# An antibody Fv against a YdbS-like PH domain

Target, a YdbS-like PH domain-containing protein from Bacteroidota: MKKYTASRLSEGNRIFPCEILMDDLAVTLKLPGFLNGKETTIPMNRISSVDIETPLVGYSTIIIETTGEGAIIAHGFTKAEVSEMKTTLLSKILKS

Starting Fv: VH: EVQLQQSGPELVKPGASVKISCKASGYTSDDNYFNWMKQSPEKSLEWIGEIDPEDGETTDNQKFKAKATLTVDKSSSTAYMQLKSLTSEDSAVYYCARDGFLYWGQGTSVTVSS VL: DIVLTQSPASLAVSLGQRATISCRASESLANPNYDNLQWYQQKPGQPPKVLIYAATRLLSGVPARFSGSGSGTDFSLNIHPVEEDDIAMYFCQQYFKLPFTFGGGTKLEIK

Predicted starting complex, target first:
């Protein structure tokens, strides 16, 4: 399992930084809250595309689309982190 | 459960300095910054800055950078804010808070008398 | 800095009626996942207490008569039905980016 935590320095992540978790079966977006959070999970076989946005300055975004309704859009990662996430997801999709 | 206990009220003269303490108890998380706020009777709350209790790194509101110095004692779980060169405009209640502002100290009244 | 403008500054509401407090941000508080806005209640001599986070999410233990709505730049706190225990100051606060900023506050009274 791989885990990525958004930088607290990025916009919108100072108090509740989002997390991306990946295992062989799915990718999960975790949104922390005070007592409980929200999770969005996309099975690997339901992912239609994985995109990244890497501006010259500032934090990067990963965008994971499904074949149905729903998406994961997560901001606040380094360029290296989103590149690694994309490579890892594409590898796991090929194995599913 | 976290409790934040602040030091008591301060009555001081213009030009003096004060040091306010905020002691955390019942808390074990390493990722929770101490935040400091100022509240005047006729003004909104203002964020002064935050300090990471693990390494003492601060992020300050530029408005308060010359006024306030934040420090922390990790071994006692106590954060400090020193206010210097006090004027009547610094008279306020000062709060510390943690965990995304979920837990607040009881406040410390600072009165600067001319 | 993000400016939060609350209105009204003061309001008086009869018991059992609805109170609505507005908070407008000078720029969007939204990231892809939620709006970075909290609502607070503050009673005299007490620190502020969180009622709502992420603009719309009620903190556990806060009565269901409190609700938050809005997105982007325009937000509202609703109290319905208003009870005597609700006499307090109410603040909005953004945590989208530093420096964190607060609204000017709204005093709620029972008439």
């Amino acid at each position: 399992m791989k885990k990525y935590t958004a930088s607290r320095l990025s916009e919108g992540n100072r108090i509740f930084p989002c997390e991306i978790l990946m295992d062989d079966l799915a990718v999960t977006l975790k949104l922390p809250g005070f007592l409980n959070g929200k999770e969005t999970t996309i099975p690997m076989n339901r992912i239609s595309s994985v995109d990244i946005e890497t501006p010259l300055v500032g934090y990067s975004t990963i965008i994971i689309e499904t074949t149905g309704e729903g998406a994961i859009i997560a901001h606040g990662f380094t360029k290296a982190e989103v590149s690694e996430m994309k490579t890892t997801l594409l590898s796991k999709i090929l194995k599913s | 459960e976290v409790q934040l206990q602040q030091s008591g009220p301060e009555l001081v003269k213009p030009g003096a300095s004060v040091k306010i303490s905020c002691k955390a108890s019942g808390y074990t998380s390493d990722d929770n910054y101490f935040n400091w706020m100022k509240q005047s009777p006729e003004k909104s709350l203002e964020w002064i800055g935050e300090i990471d209790p693990e390494d003492g790194e601060t992020t300050d509101n530029q408005k308060f950078k010359a006024k306030a110095t934040l420090t922390v004692d990790k071994s006692s779980s106590t954060a400090y804010m020193q206010l210097k060169s006090l004027t009547s405009e610094d008279s306020a209640v000062y709060y510390c808070a943690r965990d995304g502002f979920l837990y607040w100290g009881q406040g410390t009244s600072v009165t600067v008398s001319s | 800095d993000i400016v939060l403008t609350q209105s009204p500054a003061s309001l008086a509401v009869s018991l059992g009626q609805r109170a609505t407090i507005s908070c407008r941000a000078s720029e969007s508080l939204a990231n892809p996942n939620y709006d970075n806005l909290q609502w607070y209640q503050q009673k005299p001599g007490q620190p502020p207490k969180v009622l709502i986070y992420a603009a719309t999410r009620l903190l556990s233990g806060v009565p269901a008569r409190f609700s938050g709505s809005g997105s982007g730049t325009d937000f509202s706190l609703n109290i319905h039905p208003v009870e005597e225990d609700d006499i307090a100051m109410y603040f909005c606060q953004q945590y989208f980016k530093l420096p964190f900023t607060f609204g000017g506050g709204t005093k709620l009274e029972i008439k």

## The site

The site comprises two target loops, R8 to F16 and G33 to N36, and nearby strand residues including L31, K38, I73 and H75. The first loop runs from charged R8, E11 and R14 to hydrophobic I15 and F16, and the second presents F34. Heavy E50 forms a salt bridge with target R14, and CDR-H3 meets target I15 and F34, but most contacts come from the light chain.

Each chain is numbered sequentially, without an antibody numbering scheme. All structures and binding effects are computed, not measured. Each variant is compared with the parent sequence, the best design so far.

## The light-chain framework and neighboring loops

The first variant combines heavy T to I at position 59 with light N to L at 33, Y to N at 53 and L to E at 59. Predicted affinity falls sharply, and no reliable complex emerges. In the parent, framework residue light Y53 lies against target F16, G33 and F34, and light L59 also meets F34. Polar replacements plausibly suit this hydrophobic patch poorly.

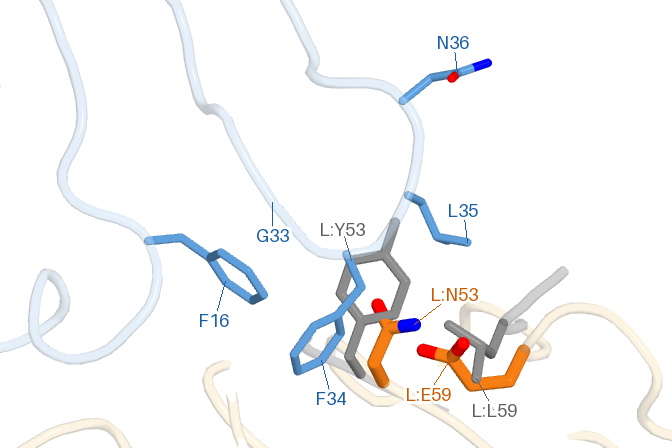
Light Y to N at 53 and L to E at 59 near target F16, G33 and F34, with old side chains gray, new ones orange and target residues blue. Throughout, dashed lines are the polar contacts of just the one model drawn; the discussion ignores those that don't recur across predictions.

Light N to F at position 33, Y to V at 34, Y to D at 53 and F to N at 96 are together computed to be highly unfavorable. The binding mode becomes uncertain. Three aromatic rings go at once: light Y34 and Y53 from target F16, and light F96 from target E11 and G12. Their separate costs are unknown.

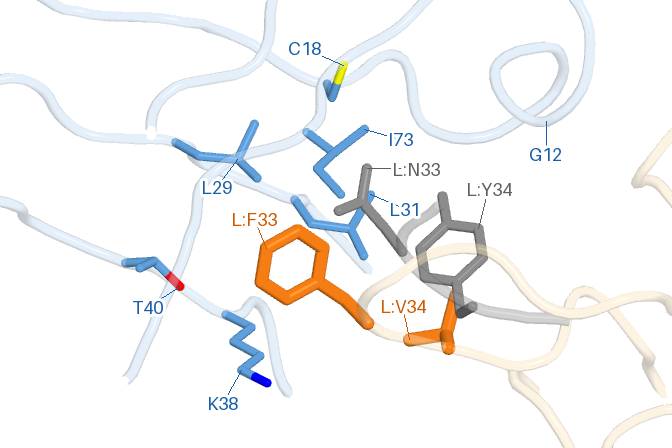
Light N to F at 33 and Y to V at 34, with target G12, L29, L31 and I73.

Heavy G to Y at position 100 and L to I at 102, with light N to S at 36 and Y to R at 53, are expected to reduce affinity greatly. The model cannot place this Fv with confidence. Arginine puts charge where a ring covered the target's phenylalanines, and tyrosine may crowd the space where heavy G100 grazes target I15 and F34.

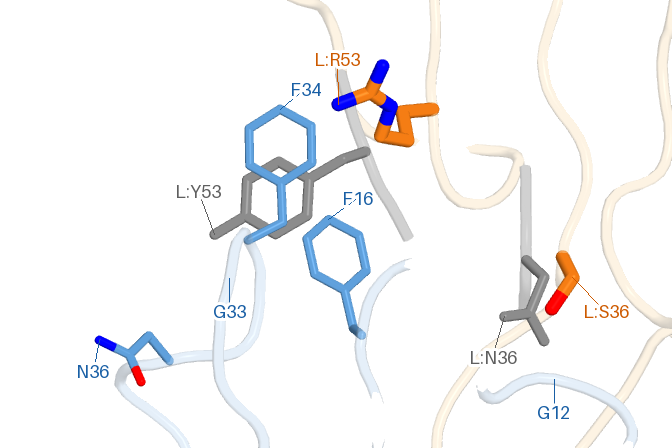
Light Y to R at 53 and N to S at 36, with target G12, F16 and F34.

## The CDR loops along the target's strands and first loop

With heavy Y to S at position 33 and light P to L at 32, predicted affinity falls. Heavy Y33 only brushes target R8 and R14, while light P32 rests on target I73 and H75. No dependable pose shows the new contacts, but losing proline may loosen CDR-L1.

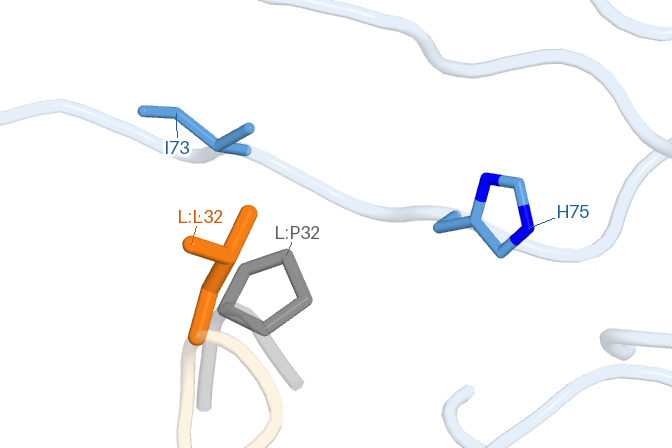
Light P to L at 32 beside target I73 and H75.

Light R to K at position 57 and Y to R at 95 are computed to be strongly unfavorable. The complex is again poorly defined. The first mutation is conservative and at the rim, near target K38. The second seems the likelier cause, since it puts a charge where a ring lay against target I15 and F16.

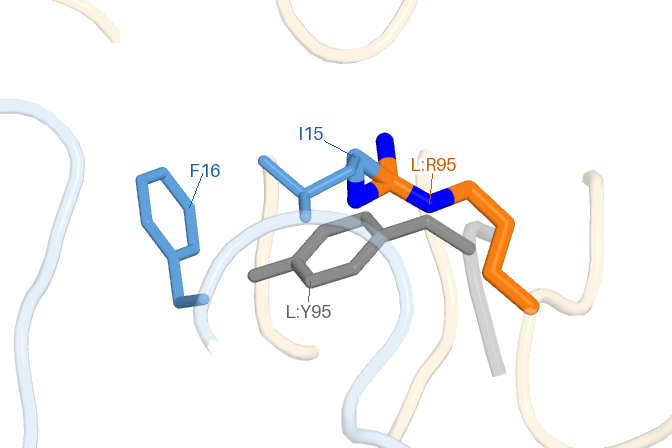
Light Y to R at 95 beside target I15 and F16.

Light Y to H at position 95 and F to L at 100 are expected to enhance affinity greatly. Histidine keeps the contacts with target I15 and F16, and leucine the one with R14. Heavy E50 gains a salt bridge to target R8, while light P32 loses target H75 and light Y53 loses G33. Smaller side chains may let the target loop settle differently. This variant becomes the parent sequence.

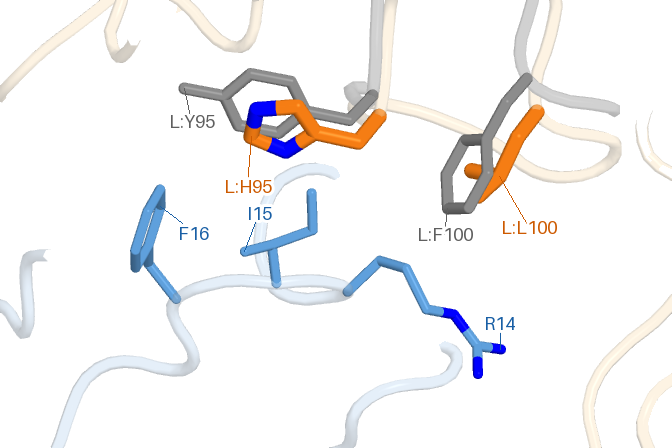
Light Y to H at 95 and F to L at 100, with target R14, I15 and F16.

When heavy G to Y at position 100 joins light Y to I at 34, Y to I at 53 and F to S at 96, predicted affinity drops steeply. No convincing pose remains. Isoleucine is hydrophobic but lacks the reach of the tyrosines at target F16, and serine offers little surface to target E11 and G12. Crowding at heavy 100 may also contribute.

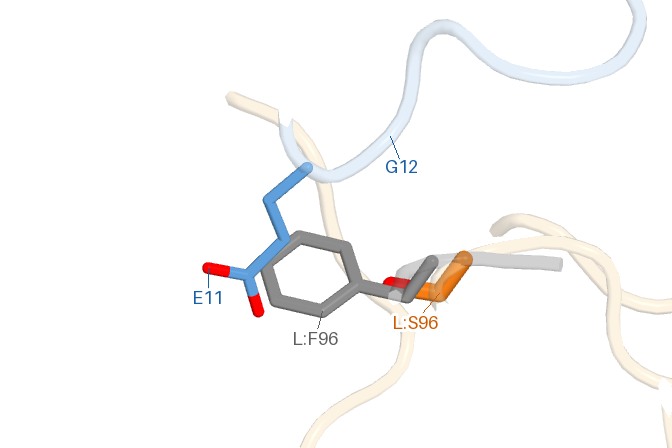
Light F to S at 96 beside target E11 and G12.

The pairing of light N to A at position 36 and F to Y at 96 is computed to be favorable. Both residues ease off target G12, but Y96 retains its backbone hydrogen bond to G12 and its contact with E11. Heavy T59 now hydrogen-bonds to target R14, and light N31 to the E11 backbone. Light P32 regains target H75, while light L100 leaves R14. The benefit may lie in these indirect adjustments. Both mutations enter the parent sequence.

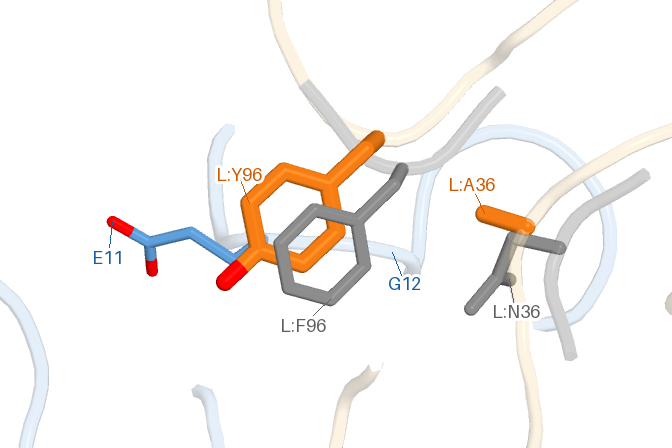
Light F to Y at 96 and N to A at 36, with target E11 and G12.

Heavy D to N at position 99, with light N to R at 31, Y to R at 34 and L to N at 98, is expected to reduce affinity severely. The docking is unreliable. In the parent, light N31 and Y34 hydrogen-bond to the target loop's backbone, and light L98 lies against target R14. Long arginines may fit poorly there, and they add positive charge near a loop that has two of its own.

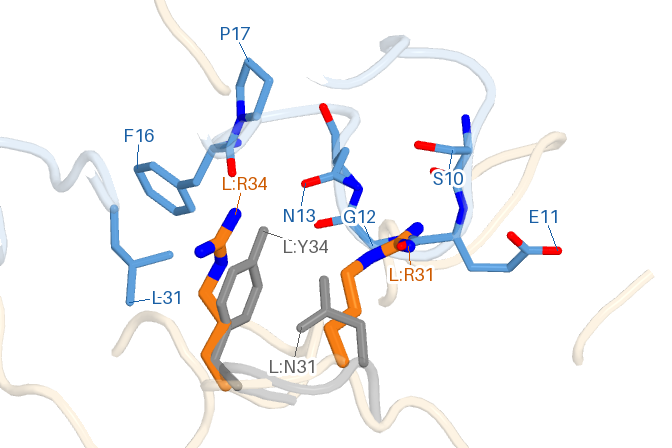
Light Y to R at 34 and N to R at 31, laid onto the parent's pose, with target E11, G12 and F16.

Predicted affinity falls with heavy G to S at position 100 and light H to N at 95. Serine gains contact with target I15, F16 and F34, but asparagine keeps only I15. Light Y34 also loses target F16, and light Q38 loses F34. New light-chain contacts with target G12 and R14 apparently do not offset this rearrangement of the hydrophobic patch.

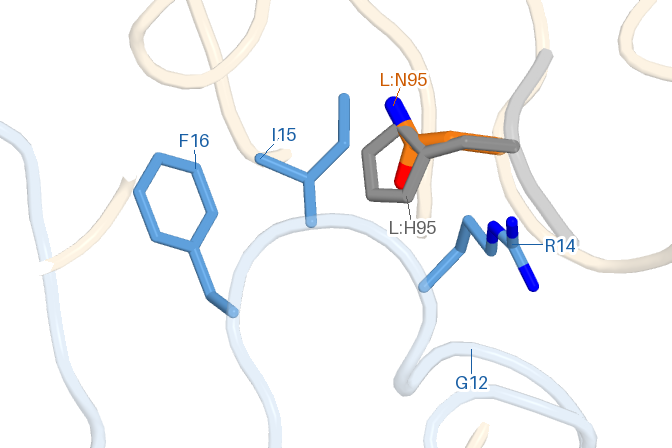
Light H to N at 95, with target R14, I15 and F16.

## The charged residues and the rim

Heavy E to R at position 50 and L to M at 102, plus light Y to G at 96 and L to D at 98, are computed to be very unfavorable. No trustworthy arrangement is found. Reversing the charge of heavy E50 should turn its salt bridges with target R8 and R14 into repulsion, although stripping the side chain from light 96, beside target E11, could matter too.

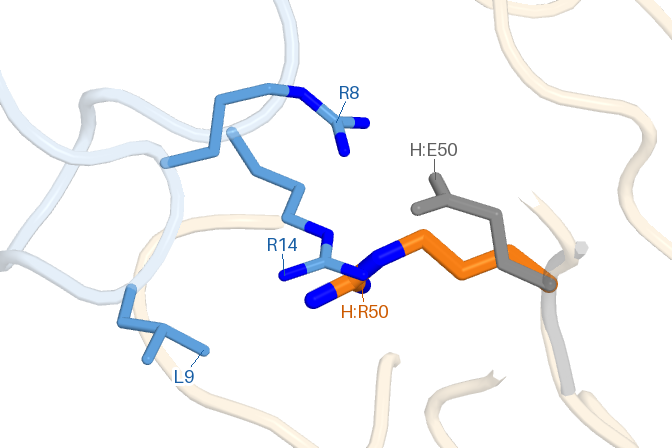
Heavy E to R at 50, laid onto the parent's pose, with target R8 and R14.

Heavy P to A at position 53, with light Y to V at 34, R to E at 57 and L to N at 59, is expected to enhance affinity. Light E57 forms a salt bridge with target K38, where arginine had no steady contact, and this is a plausible source of the gain. Light V34 gives up tyrosine's backbone hydrogen bonds and its contact with target F16, so that ring is dispensable here. Light N59 largely withdraws from target F34, which light V50 now meets. Heavy 53 stays clear of the target. All four mutations pass into the parent sequence.

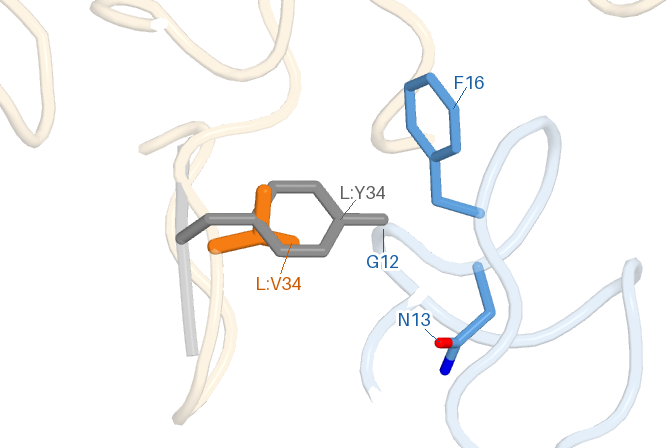
Light Y to V at 34, with target G12, N13 and F16.

Light L to W at position 58 and K to Y at 97 leave predicted affinity essentially unchanged. Tryptophan loses a marginal contact with target L35, and tyrosine only skims target E11, which lysine lay against. The larger rings add no apparent grip, and the parent sequence stays.

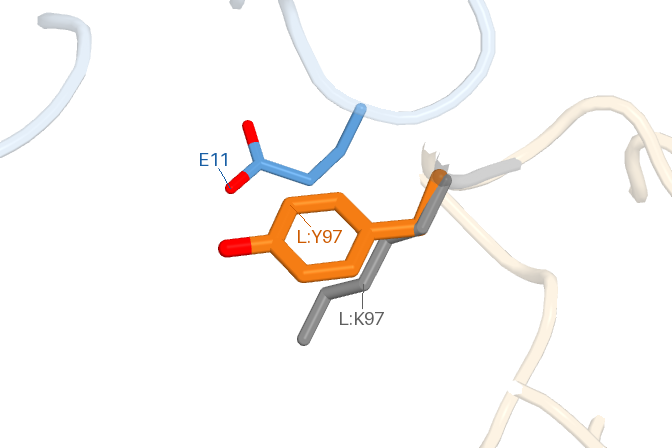
Light K to Y at 97 beside target E11.

Light Q to W at position 38 and N to W at 59 are expected to reduce affinity. W38 trades target F34 for I15 and F16, and W59 reaches target L35. Despite further light-chain gains, heavy T59 loses its hold on target R14, and heavy L102 leaves F34. The added bulk may nudge the heavy chain away.

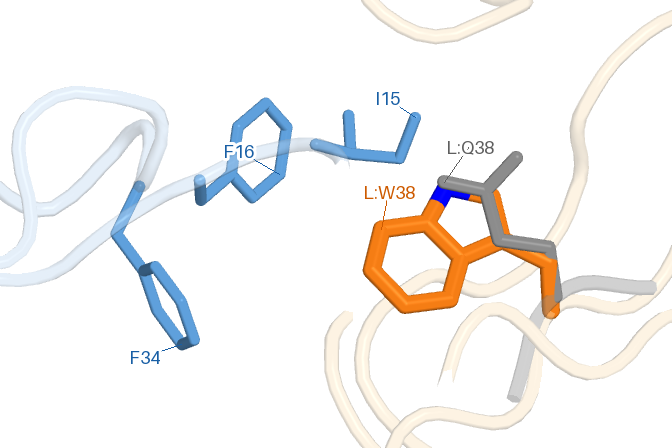
Light Q to W at 38, with target I15, F16 and F34.

For light N to P at position 33 and L to F at 98, predicted affinity falls a long way. The pose is uncertain. Light N33 touches target L31 and hydrogen-bonds to the I73 backbone, whereas proline can donate no hydrogen bond. Phenylalanine may also crowd target R14, where light L98 sits.

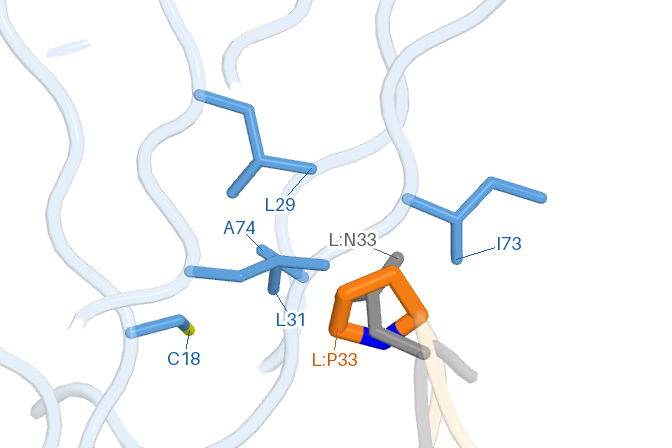
Light N to P at 33, with target L31, I73 and A74.

## The complex as a whole

The best design carries heavy A53 and light V34, A36, E57, N59, H95, Y96 and L100. Its modelled interface is confident, and its predicted affinity is far above that of the starting Fv.

Final Fv: VH: EVQLQQSGPELVKPGASVKISCKASGYTSDDNYFNWMKQSPEKSLEWIGEIDAEDGETTDNQKFKAKATLTVDKSSSTAYMQLKSLTSEDSAVYYCARDGFLYWGQGTSVTVSS VL: DIVLTQSPASLAVSLGQRATISCRASESLANPNVDALQWYQQKPGQPPKVLIYAATELNSGVPARFSGSGSGTDFSLNIHPVEEDDIAMYFCQQHYKLPLTFGGGTKLEIK

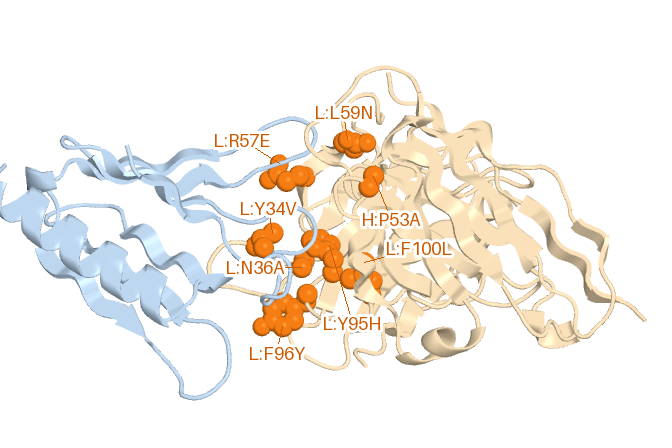
The final complex, with the target pale blue, the Fv pale orange and side chains that differ from the start as orange spheres.

Because every variant carries several mutations, preferences at single positions are inferences. The predictions favor acidic partners for the target's basic residues: heavy E50 for R8 and R14, and light E57 for K38. Heavy T59 and light L98 supply a hydroxyl and an aliphatic side chain beside target R14.

Over target I15, F16 and F34, they favor tyrosine at light 53, a compact ring such as histidine at light 95, hydrophobic heavy F101 and L102, and glycine at heavy 100. Target E11 and G12 suit an aromatic residue at light 96 and a small hydrogen-bonding one at light 31. Light P32 and N33 fit the strands around target I73.

The predictions argue against positive charge at heavy 50, charge against the hydrophobic patch, replacing light Y53 or L98, and paired tryptophans at light 38 and 59.